A proline, its rigid ring set in a loop between an aspartate and an arginine, was the most distinctive residue of the site studied here. The target was a DUF7352 domain-containing protein from Pseudomonas, and the binder was a helical miniprotein of 94 residues.

Target sequence: MKTVHKHVIPTGPDGLELQLPQGFRLLKAEYLLVSKQVCCWIEVPTDPRLPLSALQLRLFRSGDGIPAAYAYVDTAIDALAPEAWHLYARQQEASRQVA

Starting binder sequence: GRMSRRNYRRLRNRFLRFAREELSPSDFRELEELLESRYEQLRGTSPENILLYFIWAAEFIFSQSSSSSREIIRFRRLMAEAREAMKSLVRELQ

Predicted starting complex, target first:
């Protein structure tokens, strides 16, 4: 069984770290005009006892340098500015010493 | 940054006071063990998202033991009350 969770993404360089069950899928990013926030929706298995993995989410502006380990998710448009917020994700692995 | 084990246990123990009232002893033990086992995975996550994981785990365990829609709705209301009551601790730990 699956469900969808909504997460607000901070615009700062620290981004958002989530611990998600195996089998999650990033869906959509959107700019919420009233709250002036970027959010994303993530599909997750409903059983939180599944193994967790770290997901780092960050927002980038057009022209920003993006570290190579980040993969594209979606772009959220603030229509009023106008501005584009590009959502990228990196899965964090266990320590390199462990791997 | 990363939450200390002491602060994680502060958050967990405060939350467990709410869950204890509605879970069977066996379900409560399952929840308690699960949350203790998750420290290393959750320590880098914000206090707010740690609390949301706690709520998610408690609701899941409760739903496995209960089939009544009324009981599930009542439990979710308790979890919303717990989240509200814990806002000051979450803010302190951020």
């Amino acid at each position: 069984m699956k469900t969808v969770h909504k997460h607000v993404i901070p615009t700062g360089p620290d981004g958002l770290e989530l611990q998600l069950p195996q089998g999650f899928r990033l869906l959509k990013a959107e700019y919420l005009l009233v709250s002036k926030q970027v959010c994303c929706w993530i599909e997750v298995p409903t059983d939180p006892r599944l193994p967790l993995s770290a997901l780092q989410l960050r927002l980038f502006r057009s022209g920003d340098g993006i570290p190579a380990a980040y993969a594209y998710v979606d772009t959220a448009i603030d229509a009023l500015a106008p501005e584009a917020w590009h959502l990228y994700a990196r899965q964090q692995e266990a320590s390199r010493q462990v791997a | 940054g990363r939450m200390s084990r002491r602060n994680y246990r502060r958050l967990r123990n405060r939350f467990l006071r709410f869950a204890r009232e509605e879970l069977s002893p066996s379900d409560f033990r399952e929840l308690e063990e699960l949350l203790e086992s998750r420290y290393e995975q959750l320590r880098g996550t914000s206090p707010e998202n740690i609390l949301l994981y706690f709520i998610w785990a408690a609701e899941f365990i409760f739903s496995q033991s209960s089939s009544s829609s009324r009981e599930i709705i009542r439990f979710r209301r308790l979890m919303a009350e717990a989240r509200e009551a814990m806002k000051s601790l979450v803010r302190e730990l951020q």

All structures, and every verdict on whether binding rose, fell or held, came from computation rather than experiment. Each step made one or more replacements in the binder, always beginning from the best design so far.

## Step 1: positions 30, 57 and 60

The starting design could not be placed reliably on the target, so p.Glu30Asp in helix 2 and p.Ala57Leu and p.Phe60Ile in helix 3 altered residues with no established contacts. Computed binding went down. The variant's placement was also uncertain, leaving the decline unexplained.

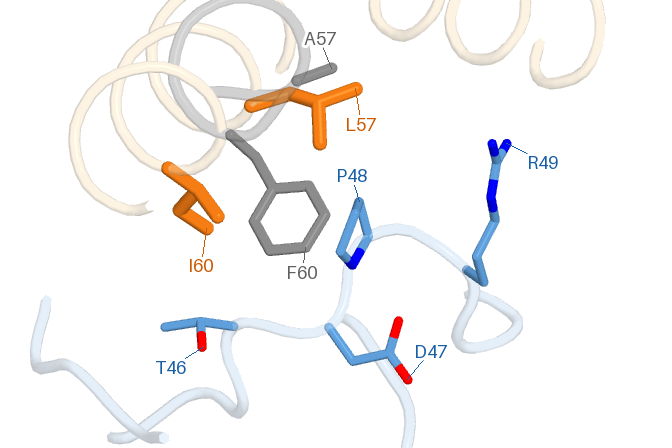
Replacements p.Phe60Ile and p.Ala57Leu, with old side chains in gray, new ones in orange and target Thr46 to Arg49 in blue. Here and below, any dashes link polar atoms that lie close in one sampled model; the discussion ignores those that don't recur across predictions.

## Step 2: positions 34, 44 and 45

Again in the starting design, p.Leu34Gln in helix 2 was combined with p.Gly44Tyr and p.Thr45Lys in the following loop. The result was expected to be a weaker binder. No dependable contacts emerged to suggest why, and the starting design was retained.

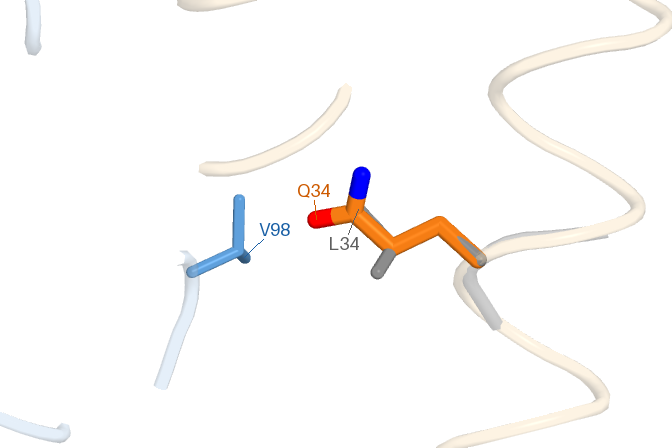
Replacement p.Leu34Gln with target Val98, the old binder superimposed on the new pose.

## Step 3: positions 44, 49 and 56

The loop replacement p.Gly44Ser accompanied p.Asn49Gln and p.Trp56Tyr in helix 3, none at a position with known partners. Computed binding went up, and all three were carried forward. The binder now had a defined position: Gln49 lay against target Leu18, Tyr56 against target His5, and Ser44 grazed target Glu17 and Gln19. The gain could not be assigned to any one replacement.

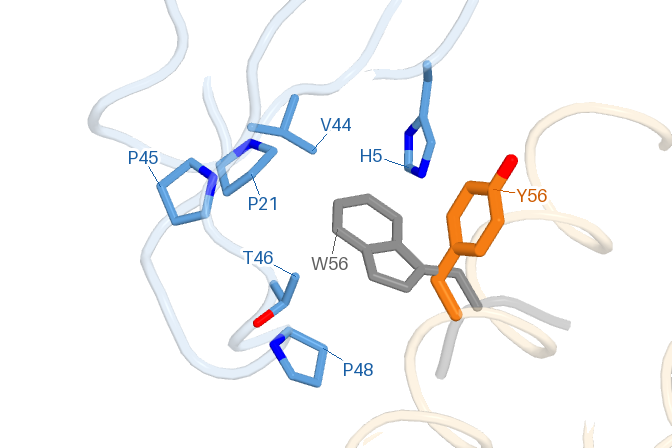
Replacement p.Trp56Tyr among target residues including His5, Pro45, Thr46 and Pro48.

## Step 4: positions 34, 43 and 60

This step joined p.Leu34Val, p.Arg43His and p.Phe60Met. Leu34 had rested on target Pro48 and Arg49, Phe60 had covered the target loop from Thr46 to Arg49, and Arg43 had no lasting partner. Computed binding dropped sharply, and the variant was discarded. It had no reliable placement, possibly because a shorter aliphatic residue and the loss of a ring left the loop poorly covered.

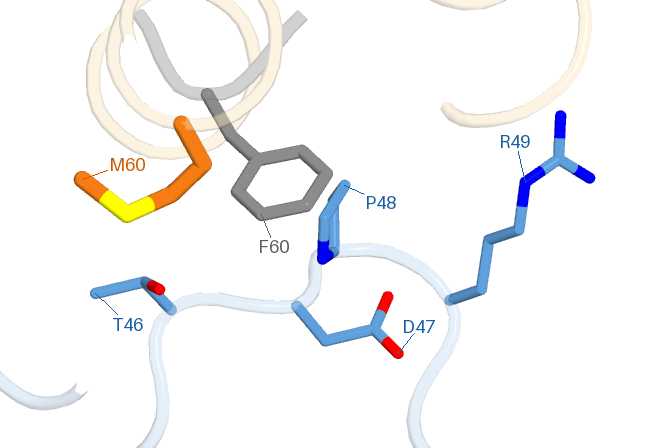
Replacement p.Phe60Met beside target Thr46 to Arg49.

## Step 5: position 60

Alone, p.Phe60Tyr added a hydroxyl to the ring covering target Thr46 to Arg49. Computed binding stayed about level, and phenylalanine was kept. The tyrosine contacted target Thr46 to Pro48, suggesting that either ring could serve. Elsewhere, target Leu52 gained a backbone hydrogen bond from binder Gln41 and lost its contact with binder Tyr53.

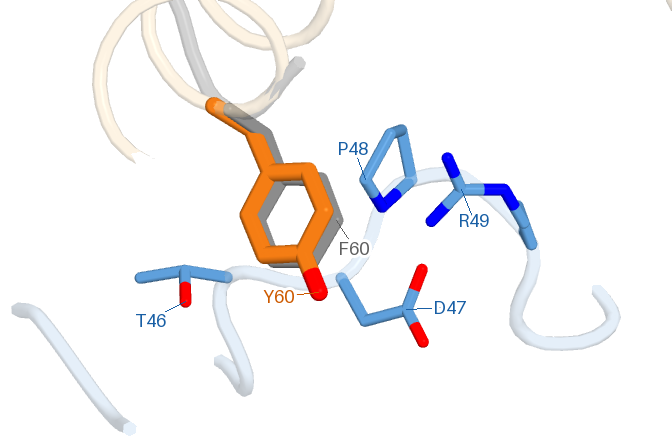
Replacement p.Phe60Tyr with target Thr46 to Arg49.

## Step 6: position 52

In helix 3, p.Leu52Arg exchanged a leucine that had made no consistent contact with the target. This variant was expected to be a stronger binder and became the best design so far. Arg52 formed a hydrogen bond to the backbone of target Lys6, which its long, polar side chain could reach. Binder Tyr56 also gained packing on target Thr46 and hydrogen bonds to the backbone of target Pro45 and Asp47, so the helix may have seated better as a whole.

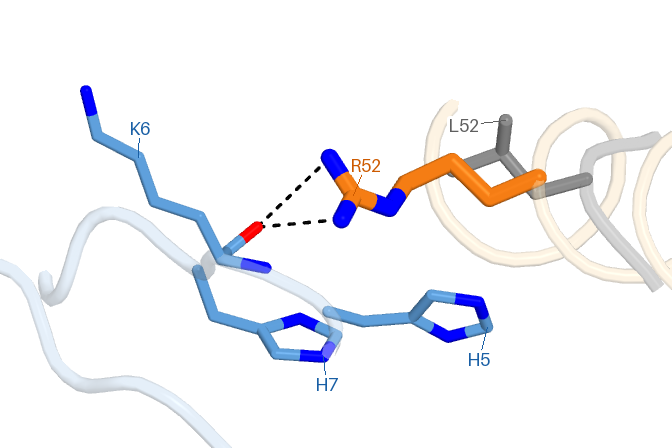
Replacement p.Leu52Arg alongside target His5, Lys6 and His7.

## Step 7: positions 40, 41 and 56

Next came p.Glu40Ala, p.Gln41Val and p.Tyr56Thr. Glu40 had brushed target Val98, while Gln41 had touched target Leu52 and bonded through its own backbone to target Gln19. Tyr56 had lain against target His5, Thr46 and Pro48 while hydrogen-bonding to the target backbone.

Computed binding went down steeply, and none was kept. Thr56 reached only target Thr46, and binder Glu30 and Leu34 lost their hold on target Arg49. New contacts, including Val41 with target Ser95, did not compensate. Loss of the tyrosine's reach was a plausible cause, though not an isolated one.

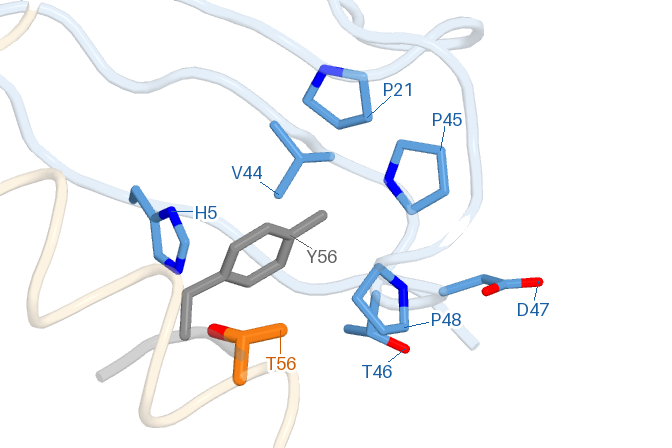
Replacement p.Tyr56Thr with target His5, Pro21 and Val44 to Pro48.

## Step 8: positions 30, 38, 44 and 60

The replacements were p.Glu30Asp, p.Arg38Ser, p.Ser44Glu and p.Phe60Leu. Glu30 had formed a salt bridge with target Arg49, and Arg38 had hydrogen-bonded to the backbone of target Pro48, Arg49 and Leu50. Ser44 had bonded to target Glu17, and Phe60 had covered the loop.

A much weaker binder was predicted, and it was set aside. No trustworthy complex emerged. Serine was probably too short to replace the arginine, and the new glutamate may have repelled target Glu17.

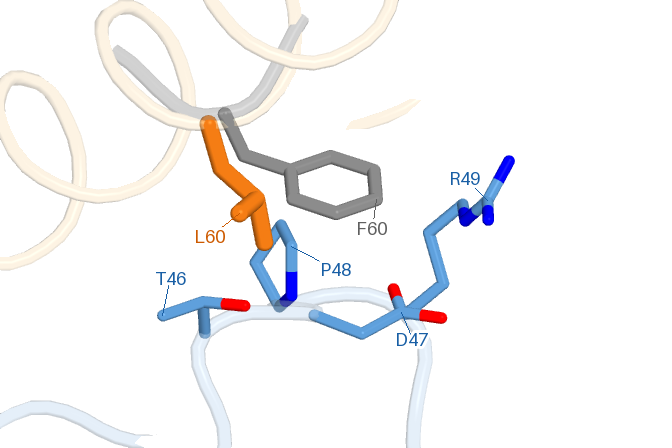
Replacement p.Phe60Leu with target Thr46 to Arg49, overlaid on the earlier design's pose.

## Step 9: position 49

With p.Gln49Asn, the binder residue lying against target Leu16 and Leu18 reverted to its original identity. Computed binding fell a long way, so glutamine stayed. Asn49 touched only target Leu18. Binder Ser44 lost its bond to target Glu17, although binder Thr45 and Arg52 gained contacts. Since both side chains end in an amide, glutamine's extra methylene probably supplied the necessary reach.

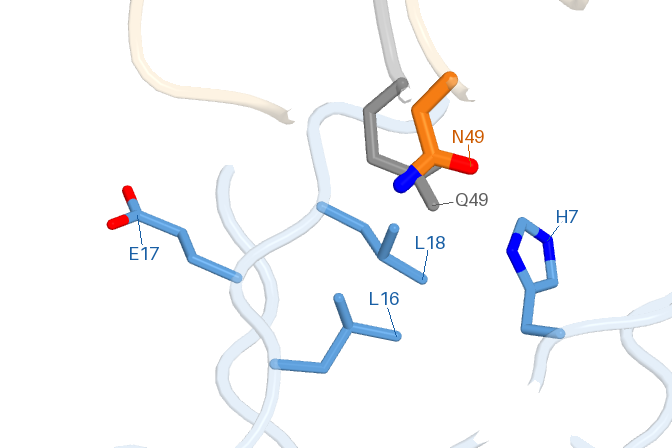
Replacement p.Gln49Asn near target His7 and Leu16 to Leu18.

## Step 10: positions 45, 49 and 60

Here p.Thr45Arg, p.Gln49Ile and p.Phe60Glu were combined. Thr45 had contacted target Leu18 and Gln19, Gln49 target Leu16 and Leu18, and Phe60 the target loop. The variant was expected to be a far weaker binder and was dropped. Its position was unresolved; charged groups at two packing positions and a shorter, branched residue at the third could each have contributed.

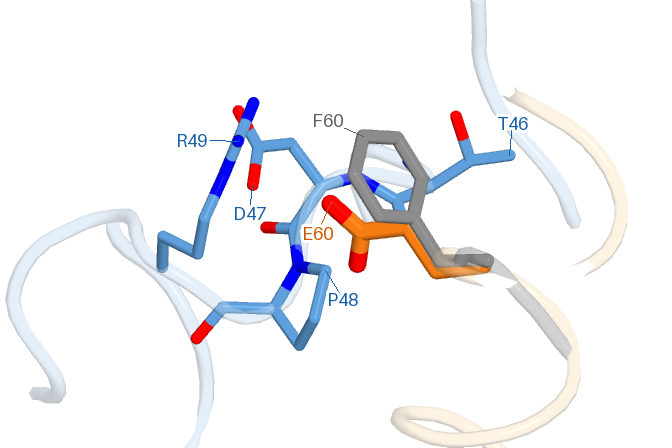
Replacement p.Phe60Glu with target Thr46 to Arg49, superimposed on the earlier design's pose.

## Step 11: positions 38, 41 and 60

Replacements p.Arg38Tyr and p.Gln41Phe altered two residues touching target Leu52, while p.Phe60Arg altered the ring over the loop. Computed binding went down heavily, and the best design so far stood. The variant could not be placed with confidence. Tyrosine probably could not reproduce the backbone bonds made by Arg38, and Arg60 would have brought positive charge near target Arg49.

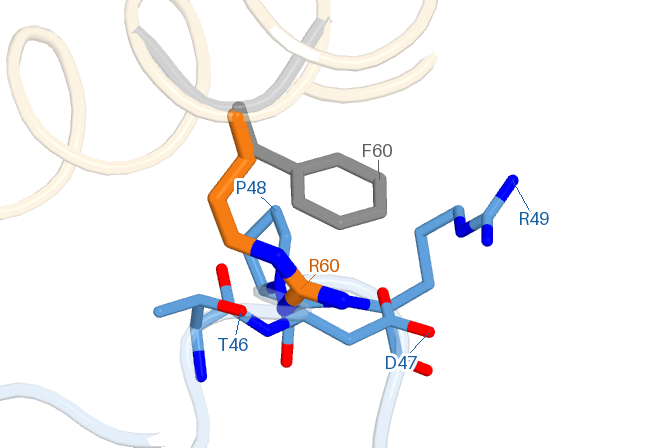
Replacement p.Phe60Arg with target Thr46 to Arg49, shown in the earlier design's pose.

## Step 12: positions 34, 44 and 49

Aromatic rings entered through p.Leu34Trp, p.Ser44His and p.Gln49Phe. The outgoing residues had met, respectively, target Pro48 and Arg49, target Glu17, and target Leu16 and Leu18. The prediction was for much weaker binding, and the replacements were abandoned. No settled arrangement was found, perhaps because the larger side chains crowded the interface.

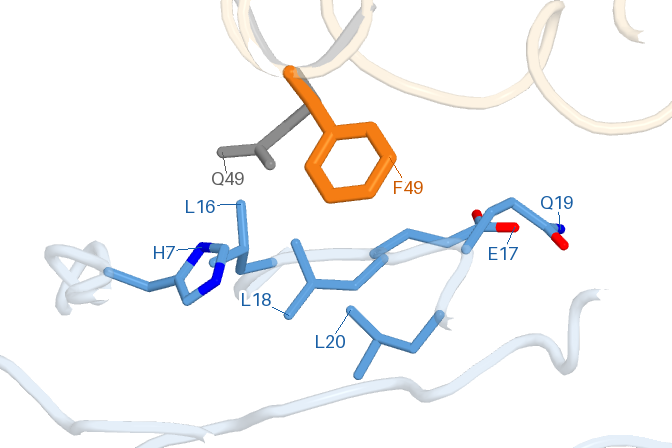
Replacement p.Gln49Phe with target His7 and Leu16 to Leu20, overlaid on the earlier design's pose.

## Step 13: position 45

In the binder loop, p.Thr45Val swapped a hydroxyl for a methyl on a residue touching target Leu18 and Gln19. Computed binding rose, and valine was carried forward. Val45 kept both partners and added target Glu17. A wholly nonpolar side chain of similar shape probably sat more comfortably against this strand.

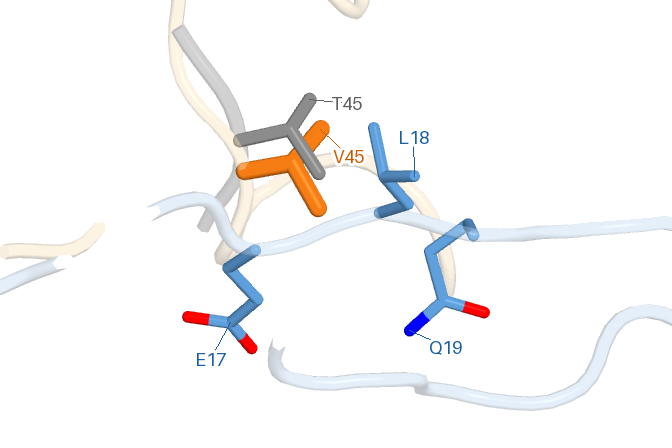
Replacement p.Thr45Val beside target Glu17, Leu18 and Gln19.

## Step 14: position 60

The replacement p.Phe60Tyr was repeated with Arg52 and Val45 now in the binder, the phenylalanine still spanning target Thr46 to Arg49. Computed binding was essentially unchanged, and the replacement was not adopted. Tyr60 kept that packing and added a hydrogen bond to target Arg49, whose benefit may have been offset by the cost of displacing water.

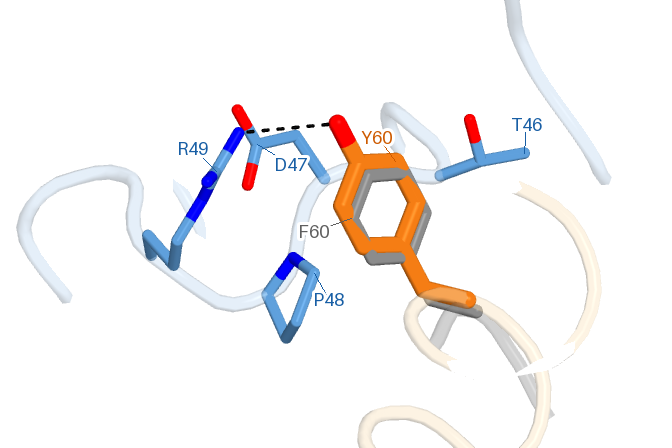
Replacement p.Phe60Tyr alongside target Thr46 to Arg49.

## Step 15: positions 12, 60, 61 and 88

This time p.Phe60Tyr came with p.Arg12Leu in helix 1, p.Ile61Tyr in helix 3 and p.Ser88Gly in helix 4. Of the old residues, only Phe60, on the target loop, had made steady contact. Computed binding went up greatly, and all four were kept.

Tyr60 again hydrogen-bonded to target Arg49, which Tyr61 only skimmed, while Leu12 and Gly88 had no regular partners. The salt bridge from binder Glu30 disappeared, as did the packing of binder Tyr53 on target Pro48. Because p.Phe60Tyr alone had been neutral, the gain apparently required at least one other replacement, but the contacts did not explain it.

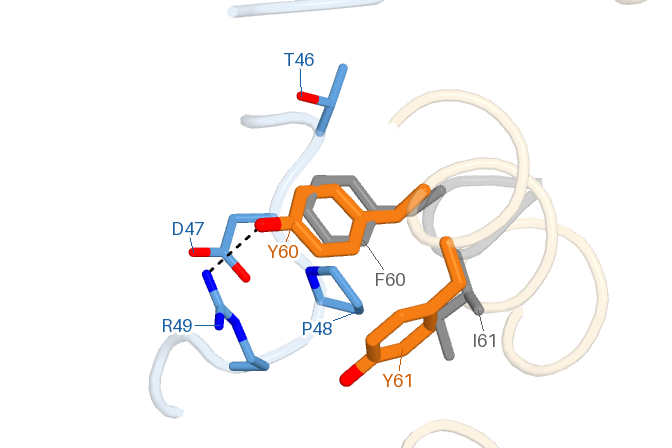
Replacements p.Phe60Tyr and p.Ile61Tyr with target Thr46 to Arg49.

## Step 16: positions 44, 53, 60 and 61

This variant carried p.Ser44Pro, p.Tyr53Arg, p.Tyr60Leu and p.Tyr61Phe. Ser44 had lightly touched target Glu17 and Gln19, and Tyr53 had bonded to the backbone of target Pro48 and rested on target Leu52. Tyr60 and, marginally, Tyr61 had met target Arg49. Computed binding declined severely, and the variant was rejected. It lacked a credible placement, possibly through the loss of rings and hydroxyls around the target loop.

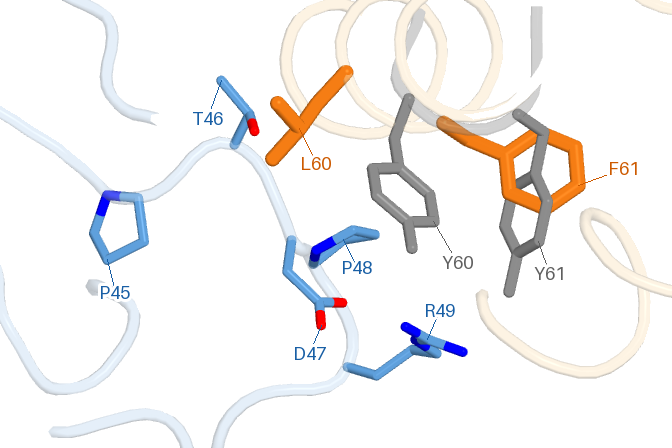
Replacements p.Tyr60Leu and p.Tyr61Phe with target Pro45 to Arg49, overlaid on the earlier design's pose.

## Step 17: positions 42, 45, 56 and 60

Replacements p.Leu42Val and p.Val45Met altered residues lying along target Glu17 to Gln19, while p.Tyr56Ser and p.Tyr60Arg altered two rings touching target Pro48. The design was expected to be a much weaker binder and went no further. Its contacts could not be established, but removing both rings probably cost packing and hydrogen bonds together.

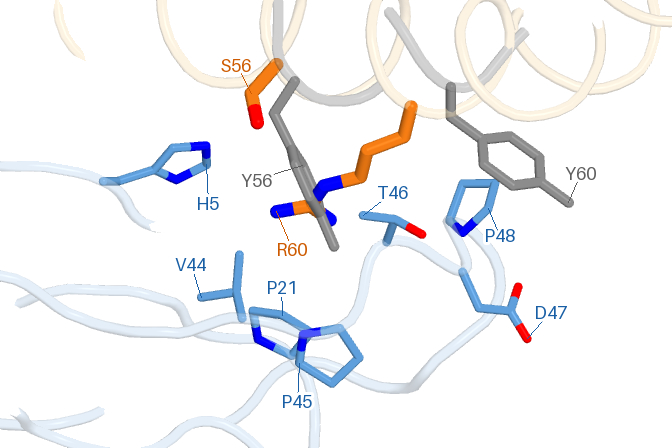
Replacements p.Tyr60Arg and p.Tyr56Ser with target His5, Pro21 and Val44 to Pro48.

## Step 18: positions 42, 56, 57 and 60

The step comprised p.Leu42Ile, p.Tyr56Gly, p.Ala57Thr and p.Tyr60Phe. Leu42 had leaned on target Gln19, and the other three had all touched target Pro48. Computed binding went far down, and nothing was retained. The complex was again uncertain. Phenylalanine had previously served at position 60, which made Gly56, lacking a side chain and poorly suited to a helix, a likelier cause.

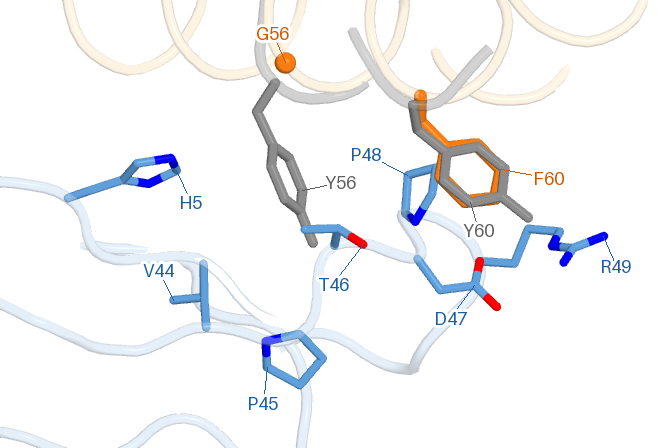
Replacements p.Tyr60Phe and p.Tyr56Gly with target His5 and Val44 to Arg49.

## The resulting design and its interface

The best design overall came from step 15. It carried p.Arg12Leu, p.Gly44Ser, p.Thr45Val, p.Asn49Gln, p.Leu52Arg, p.Trp56Tyr, p.Phe60Tyr, p.Ile61Tyr and p.Ser88Gly. Its interface was modelled with confidence, and it was expected to be a far stronger binder than the starting design.

Final binder sequence: GRMSRRNYRRLLNRFLRFAREELSPSDFRELEELLESRYEQLRSVSPEQILRYFIYAAEYYFSQSSSSSREIIRFRRLMAEAREAMKGLVRELQ

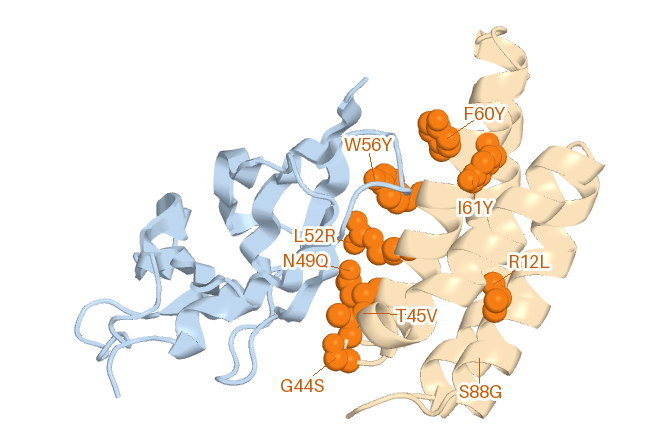
The final complex, with the target in pale blue, the binder in pale orange and side chains differing from the start as orange spheres.

The predictions favored a binder that surrounded target Pro48 with rings and nonpolar side chains while hydrogen-bonding to the nearby backbone. Binder Leu34, Tyr56, Ala57 and an aromatic residue at position 60 supplied the packing, with phenylalanine and tyrosine comparable at position 60 in direct tests. Binder Arg38, Tyr53 and Tyr56 supplied the backbone bonds. Much of this evidence came from combined replacements, so individual contributions remained uncertain.

Along the target strands, where binder Gln41 and Leu42 met target Gln19, single replacements gave clearer preferences. These were valine over threonine at binder position 45, glutamine over the shorter asparagine at 49, and arginine over leucine at 52, within reach of the backbone of target Lys6. The designs to avoid, by these predictions, were those that shortened position 49 or 56, removed the ring at 60, gave up Arg38, or introduced several bulky or charged residues into the contact surface at once.